Mutants of a minibinder against an ABM domain-containing protein

The target is an ABM domain-containing protein.

Target sequence: MIVRMWEAKAEPYGFADLITWVCETALPEFEHDPLHLSSEVFSSTDHRLVVISKWRSSPQALPDPPPTLVTRPPHSWDFTQVDR

Starting binder sequence: SSKLYFAFVIVKNEDGTATLWFVYLSEKDAKKYKAGKENGNVTLVEADSAEEAKAALRELIPGLSEERADKLVDGALADPDEAAEVTGELPELQ

Co-folded model of the target and the binder:
Amino acid sequence: MIVRMWEAKAEPYGFADLITWVCETALPEFEHDPLHLSSEVFSSTDHRLVVISKWRSSPQALPDPPPTLVTRPPHSWDFTQVDR
Amino acid sequence: SSKLYFAFVIVKNEDGTATLWFVYLSEKDAKKYKAGKENGNVTLVEADSAEEAKAALRELIPGLSEERADKLVDGALADPDEAAEVTGELPELQ
Repeated sequence: MIVRMWEAKAEPYGFADLITWVCETALPEFEHDPLHLSSEVFSSTDHRLVVISKWRSSPQALPDPPPTLVTRPPHSWDFTQVDR
Repeated sequence: SSKLYFAFVIVKNEDGTATLWFVYLSEKDAKKYKAGKENGNVTLVEADSAEEAKAALRELIPGLSEERADKLVDGALADPDEAAEVTGELPELQ
């Protein structure tokens, strides 16, 4: 299992639109990939948006958001689960 | 009696081999494929048992050995959060 963390910082006036775009445009592309397990979306009071997606293998990249909604390009990192 | 649901995709590699990715699906996720993803390269497999799933897979991929069908089905069931895989040459995935 691979966990991909995607993080973006929104313009304050664009934050609601960024959330809508992620949930209604970007993430639906994952739902028909059998290697995709799940995605969760988290927001912060300082207009950060985080998507945690879990994949059996070969994670897909989110498409680039509309550039007017973000203060800089989004970042992403990949993780594997630590067994306990 | 619960049904088992699986999906597979075959991805061609640059060297002329292919990789078959095989996954176990919840009923909820399997319904997403029944609802309209017929023209992608994803194939849904429904079965009443692991042995039926192996037989169905070998009918869909006639060159697939019994050993490889066992690896795919038993592997996908053993760890539903992973994908089982085999790599070989098409059409037989040897």

All structures and changes in binding described here come from computational prediction, and none is measured.

1. E82K weakens the modelled interaction relative to the starting design, which is the first reference. Binder E82 sits in a loop and hydrogen bonds to the backbone of target M1. A lysine side chain cannot accept a hydrogen bond as glutamate does, which may explain the loss, although the mutant is not placed reliably enough to check.

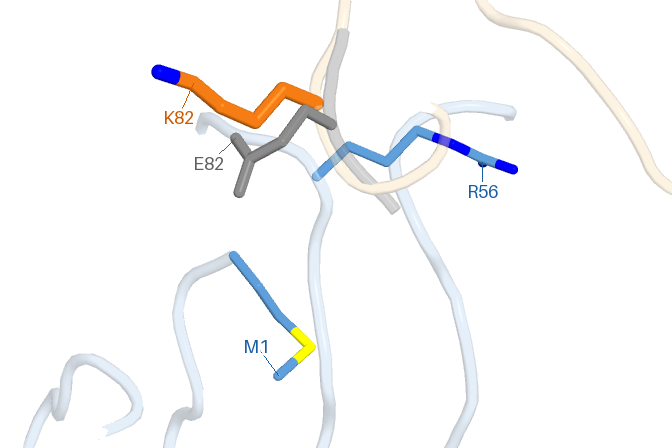
E82K is shown with the old side chain in gray, the new one in orange, and target M1 and R56 in blue. Dashes in these pictures mark polar contacts in a single prediction; the discussion ignores those that don't recur across predictions.

2. D81E/A83E comes out far behind in the prediction. In the same binder loop, D81 rests against target L37, while A83 grazes target L35 and R56. Extra length and negative charge may be hard to fit beside those leucines, but the mutant's binding mode is uncertain and neither mutation can be blamed alone.

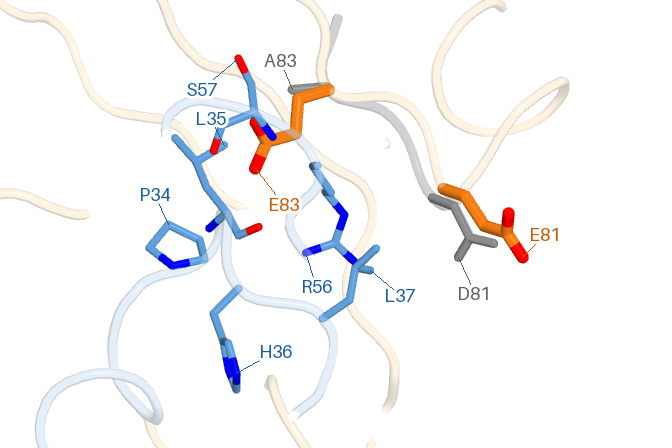
D81E/A83E is laid onto the reference pose, with target P34, L35, H36, L37, R56 and S57.

3. V23Y is expected to reduce affinity sharply. V23, on the binder's second strand, lies against target P34 and R56. The mutant has no dependable pose, so it is only an inference that a tyrosine ring is too large for a space that suits valine.

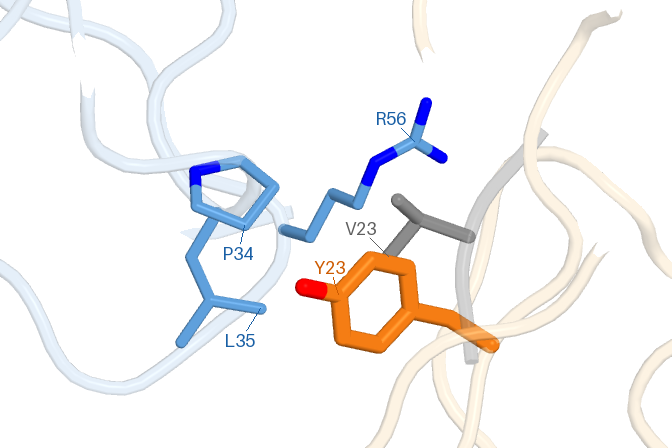
V23Y is shown with target P34, L35 and R56.

4. V42F is predicted to bind more weakly. The valine, in a binder loop, makes a nonpolar contact with target P34. Phenylalanine is also nonpolar, and with no trustworthy placement of the mutant, the contacts do not explain the drop.

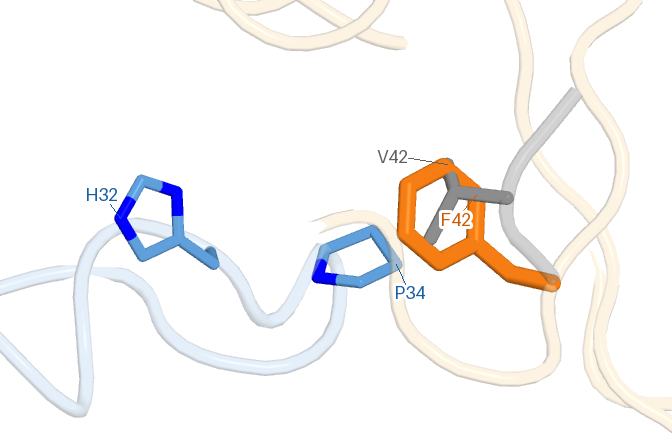
V42F appears beside target H32 and P34.

5. With A7T, the modelled interaction gets much weaker. A7, on the binder's first strand, only brushes target P34, and the mutant's arrangement on the target is unresolved. A light contact need not mean spare room: threonine adds a branch and a hydroxyl that could crowd the proline or disturb the binder's own packing.

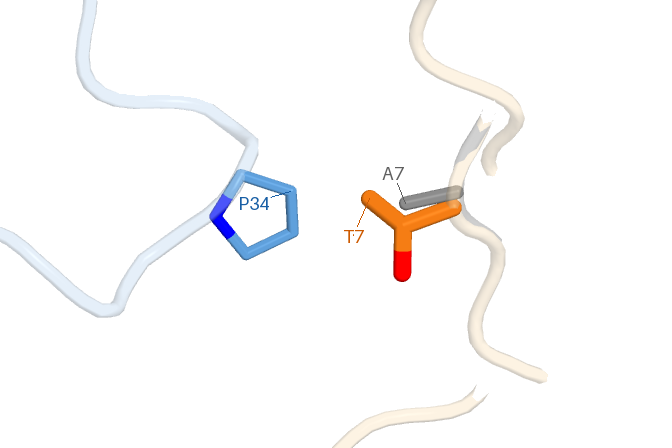
A7T is overlaid on the reference pose, with target P34.

6. K32R is inferior by the score. K32, on the binder's first helix, makes marginal contact with target E31. Arginine keeps the positive charge, so charge alone is apparently not enough here, but the mutant complex is too uncertain to say more.

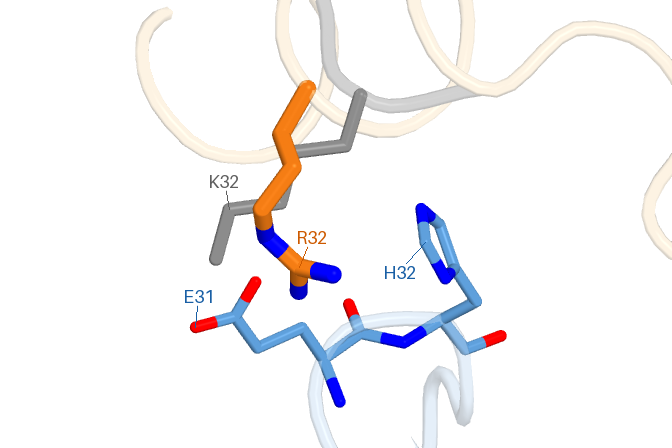
K32R is laid onto the reference pose, with target E31 and H32.

7. Y24F is predicted to bind far more weakly. Y24, on the binder's second strand, hydrogen bonds to target R56 through its backbone, which phenylalanine could equally do. That contact does not explain the result, and the mutant lacks a reliable pose. The missing hydroxyl may matter within the binder itself.

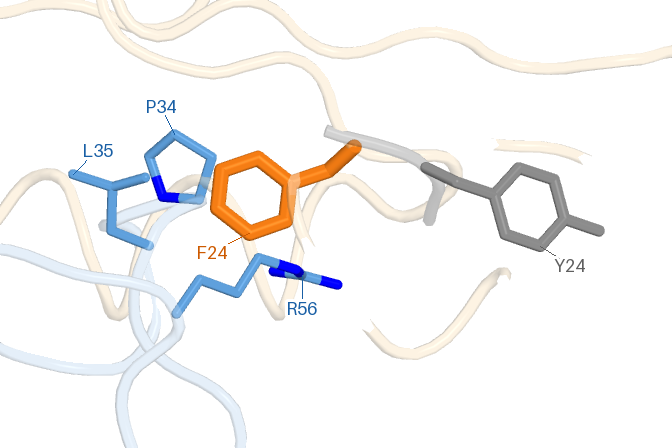
Y24F is overlaid on the reference pose, with target P34, L35 and R56.

8. V11K comes out ahead in the prediction. V11, on the binder's first strand, has no consistent contact with the target, whereas lysine hydrogen bonds to target S58. Binder W21 also gains a hydrogen bond to target S57. A long side chain with a polar tip seems to suit this serine-bearing loop better than a short hydrophobic one. V11K becomes the reference.

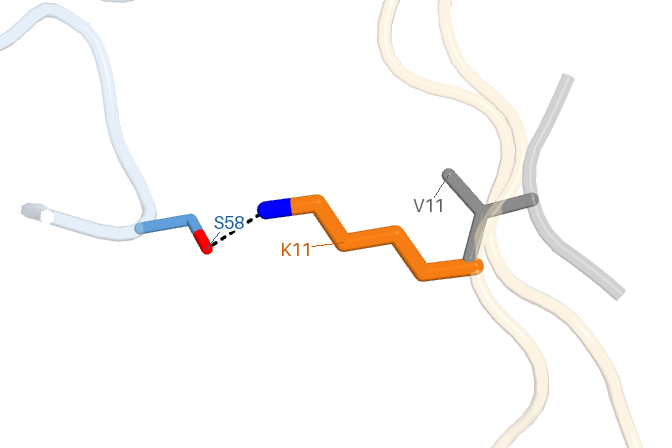
V11K is shown with target S58.

9. V42Y is expected to enhance affinity. Like valine, tyrosine in this binder loop lies against target P34, so the contact changes are elsewhere. Binder Y33 shifts its hydrogen bond from the backbone of target H32 to that of target D33 and settles against D33, while binder N39 now meets H32. Since phenylalanine fell behind, the hydroxyl may make the difference, though that mutant lacked V11K. The reference is now V11K/V42Y.

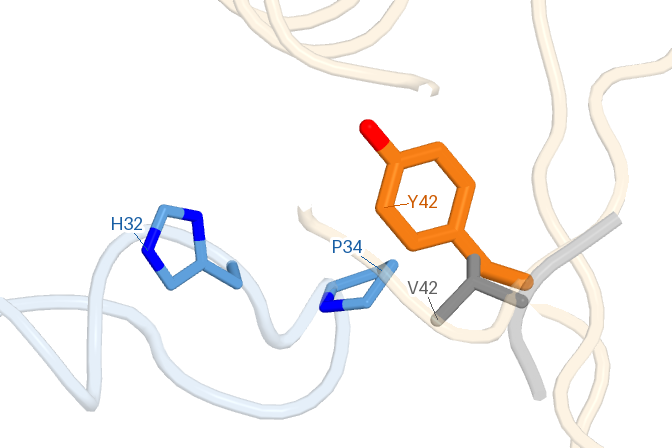
V42Y appears with target H32 and P34.

10. K32Y is far inferior by the score. In the current reference, the binder's helical K32 forms a salt bridge with target E31, which neutral tyrosine cannot do. Losing it is a plausible cause, though the mutant cannot be positioned with confidence. Together with K32R, this suggests that both the charge and the shape of lysine matter.

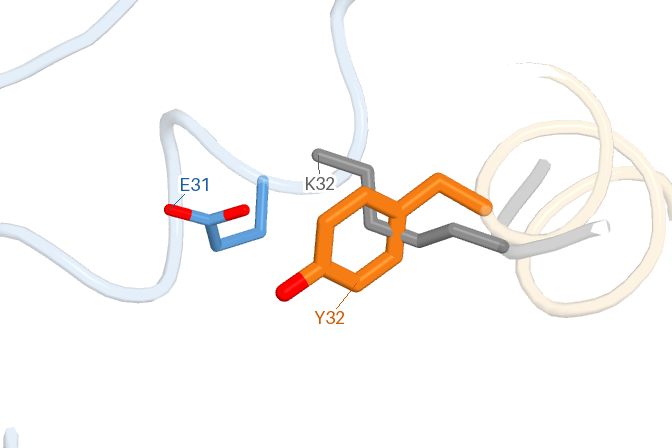
K32Y is laid onto the reference pose, with target E31.

11. E82W makes the modelled interaction weaker. The binder's loop glutamate both touches target M1 and hydrogen bonds to its backbone. Tryptophan covers target M1 and I2 but gives up that bond, and a salt bridge appears between binder D29 and target R56. These gains apparently do not repay the loss, and as with E82K, glutamate looks the better partner for the target's N-terminus.

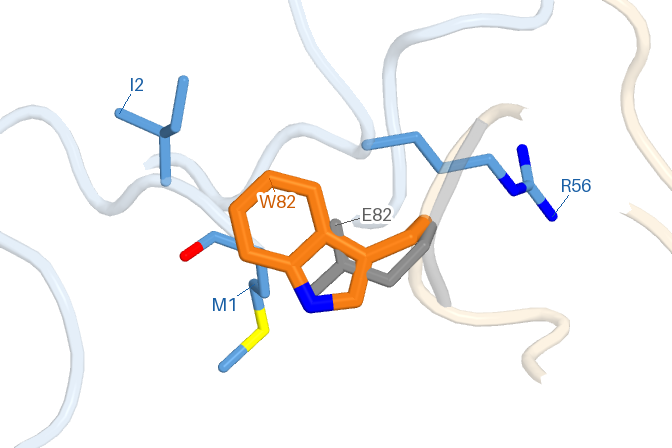
E82W is shown with target M1, I2 and R56.

12. D29E/D81N is predicted to bind more tightly. D29, on the binder's first helix, has no stable target contact in the reference, but glutamate, one methylene longer, forms a salt bridge with target R56. Binder loop residue 81 stays in light contact with target M1, L37 and R56, and as asparagine also grazes W55. Elsewhere, the backbone of binder Y24 regains its hydrogen bond to R56 and binder Y33 comes against target H32, while binder K11 loses its bond to target S58. The salt bridge is an appealing explanation, but neither mutation is tested alone. Both join the reference.

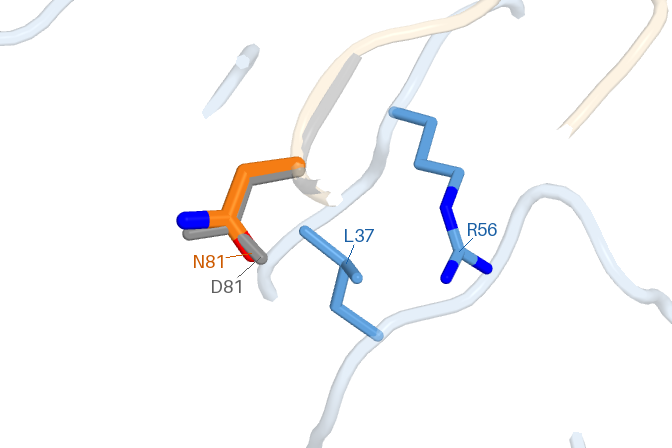
D81N is shown with target L37 and R56.

13. W21I/P80D falls behind in the prediction. W21, on the binder's second strand, lies across target L35 and S58 and hydrogen bonds to S57, whereas isoleucine keeps only the L35 contact. Binder loop residue 80 retains its backbone hydrogen bond to target R56. Binder E85 gains a bond to target S57, and binder V9 loses touch with target P34. Removing the broad indole and its hydrogen bond donor could account for the drop, but P80D may contribute.

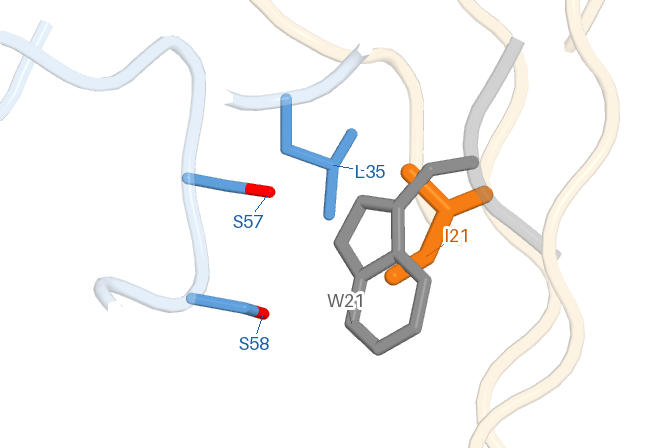
W21I appears with target L35, S57 and S58.

14. Y33M/A83H is expected to reduce affinity greatly. Y33, on the binder's first helix, spans target H32, D33 and P34 and hydrogen bonds to the D33 backbone. Methionine reaches only P34. In the binder loop, H83 replaces alanine's glancing contacts with closer ones to target R56 and S57, including a hydrogen bond to the R56 backbone, and binder W21 also nestles against S57. Losing the tyrosine may outweigh these additions, although the two mutations cannot be separated.

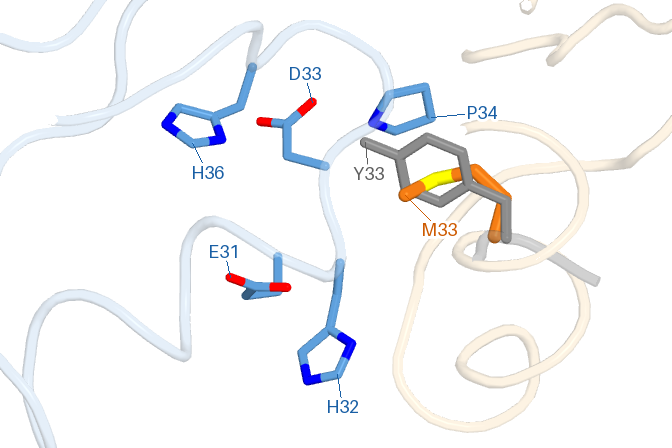
Y33M is shown with target E31, H32, D33, P34 and H36.

15. With L25Q, the modelled interaction gets far weaker. L25, on the binder's second strand, only skims target R56, and glutamine instead skims target P34. The backbone hydrogen bond from neighboring binder Y24 to R56 disappears. Leucine may therefore help hold this strand in position, a job that a polar amide would do poorly.

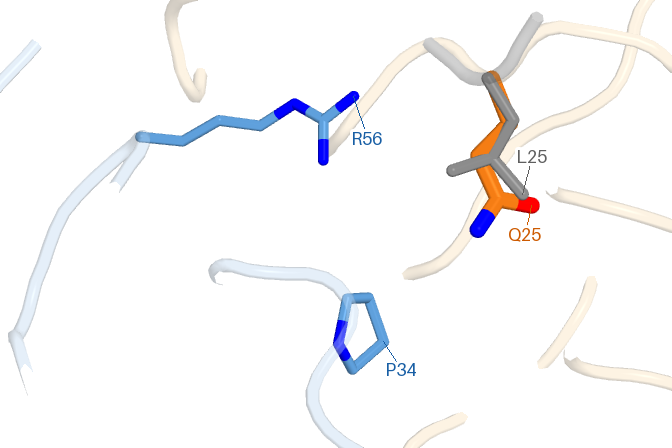
L25Q appears with target P34 and R56.

16. Y42R is inferior by the score. Arginine in this binder loop still lies against target P34, but binder Y33 no longer rests on target D33, a contact that arrived with V42Y. This suggests that Y42 helps partly by positioning Y33, and that simply touching the proline is not enough.

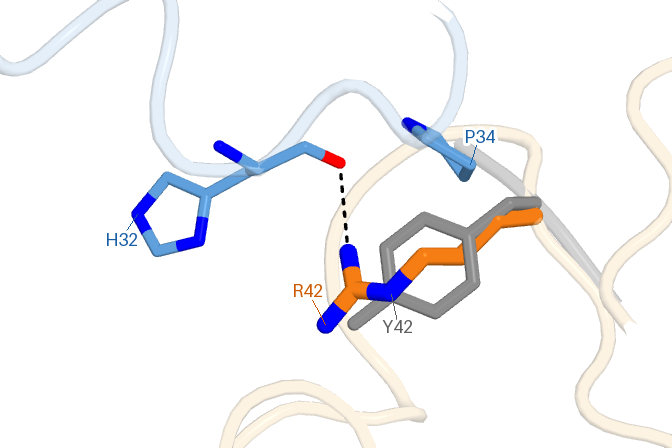
Y42R is shown with target H32 and P34.

The best design overall is mutant 12, which carries V11K/D29E/V42Y/D81N and is predicted to bind far more tightly than the start, with a confidently modelled interface.

Final binder sequence: SSKLYFAFVIKKNEDGTATLWFVYLSEKEAKKYKAGKENGNYTLVEADSAEEAKAALRELIPGLSEERADKLVDGALADPNEAAEVTGELPELQ

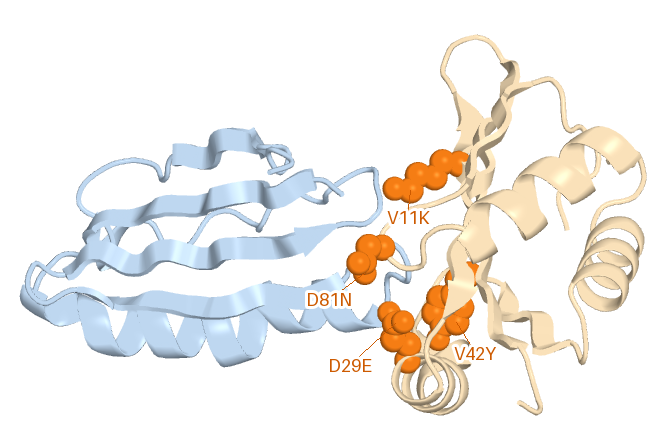
The whole final complex is shown with the target in pale blue, the binder in pale orange, and the side chains that differ from the start as orange spheres.

The predictions favor a binder that grips two target loops, one around P34 and the other around R56. Target P34 is best surrounded by small nonpolar side chains at binder positions 7 and 9 and tyrosines at 33 and 42, with Y33 also bonding to the target backbone and binder N39 meeting target H32. Target R56 is held by a compact valine at binder position 23, backbone hydrogen bonds from 24 and 80, and a glutamate at 29, favored in combination with asparagine at 81.

Around these, the predictions favor tryptophan at binder position 21 to cover target L35, S57 and S58, glutamate at 82 for the backbone of target M1, and lysine at 32 near target E31. Lysine is also preferred to valine at binder position 11, although its hydrogen bond does not persist in the final model.

On the binder, the predictions argue against adding bulk at 7 or 23, replacing K32 or E82, putting phenylalanine or arginine at 42, and making the paired changes D81E/A83E, W21I/P80D or Y33M/A83H. They also favor keeping Y24 and L25, whose side chains do little directly at the interface yet appear very costly to change.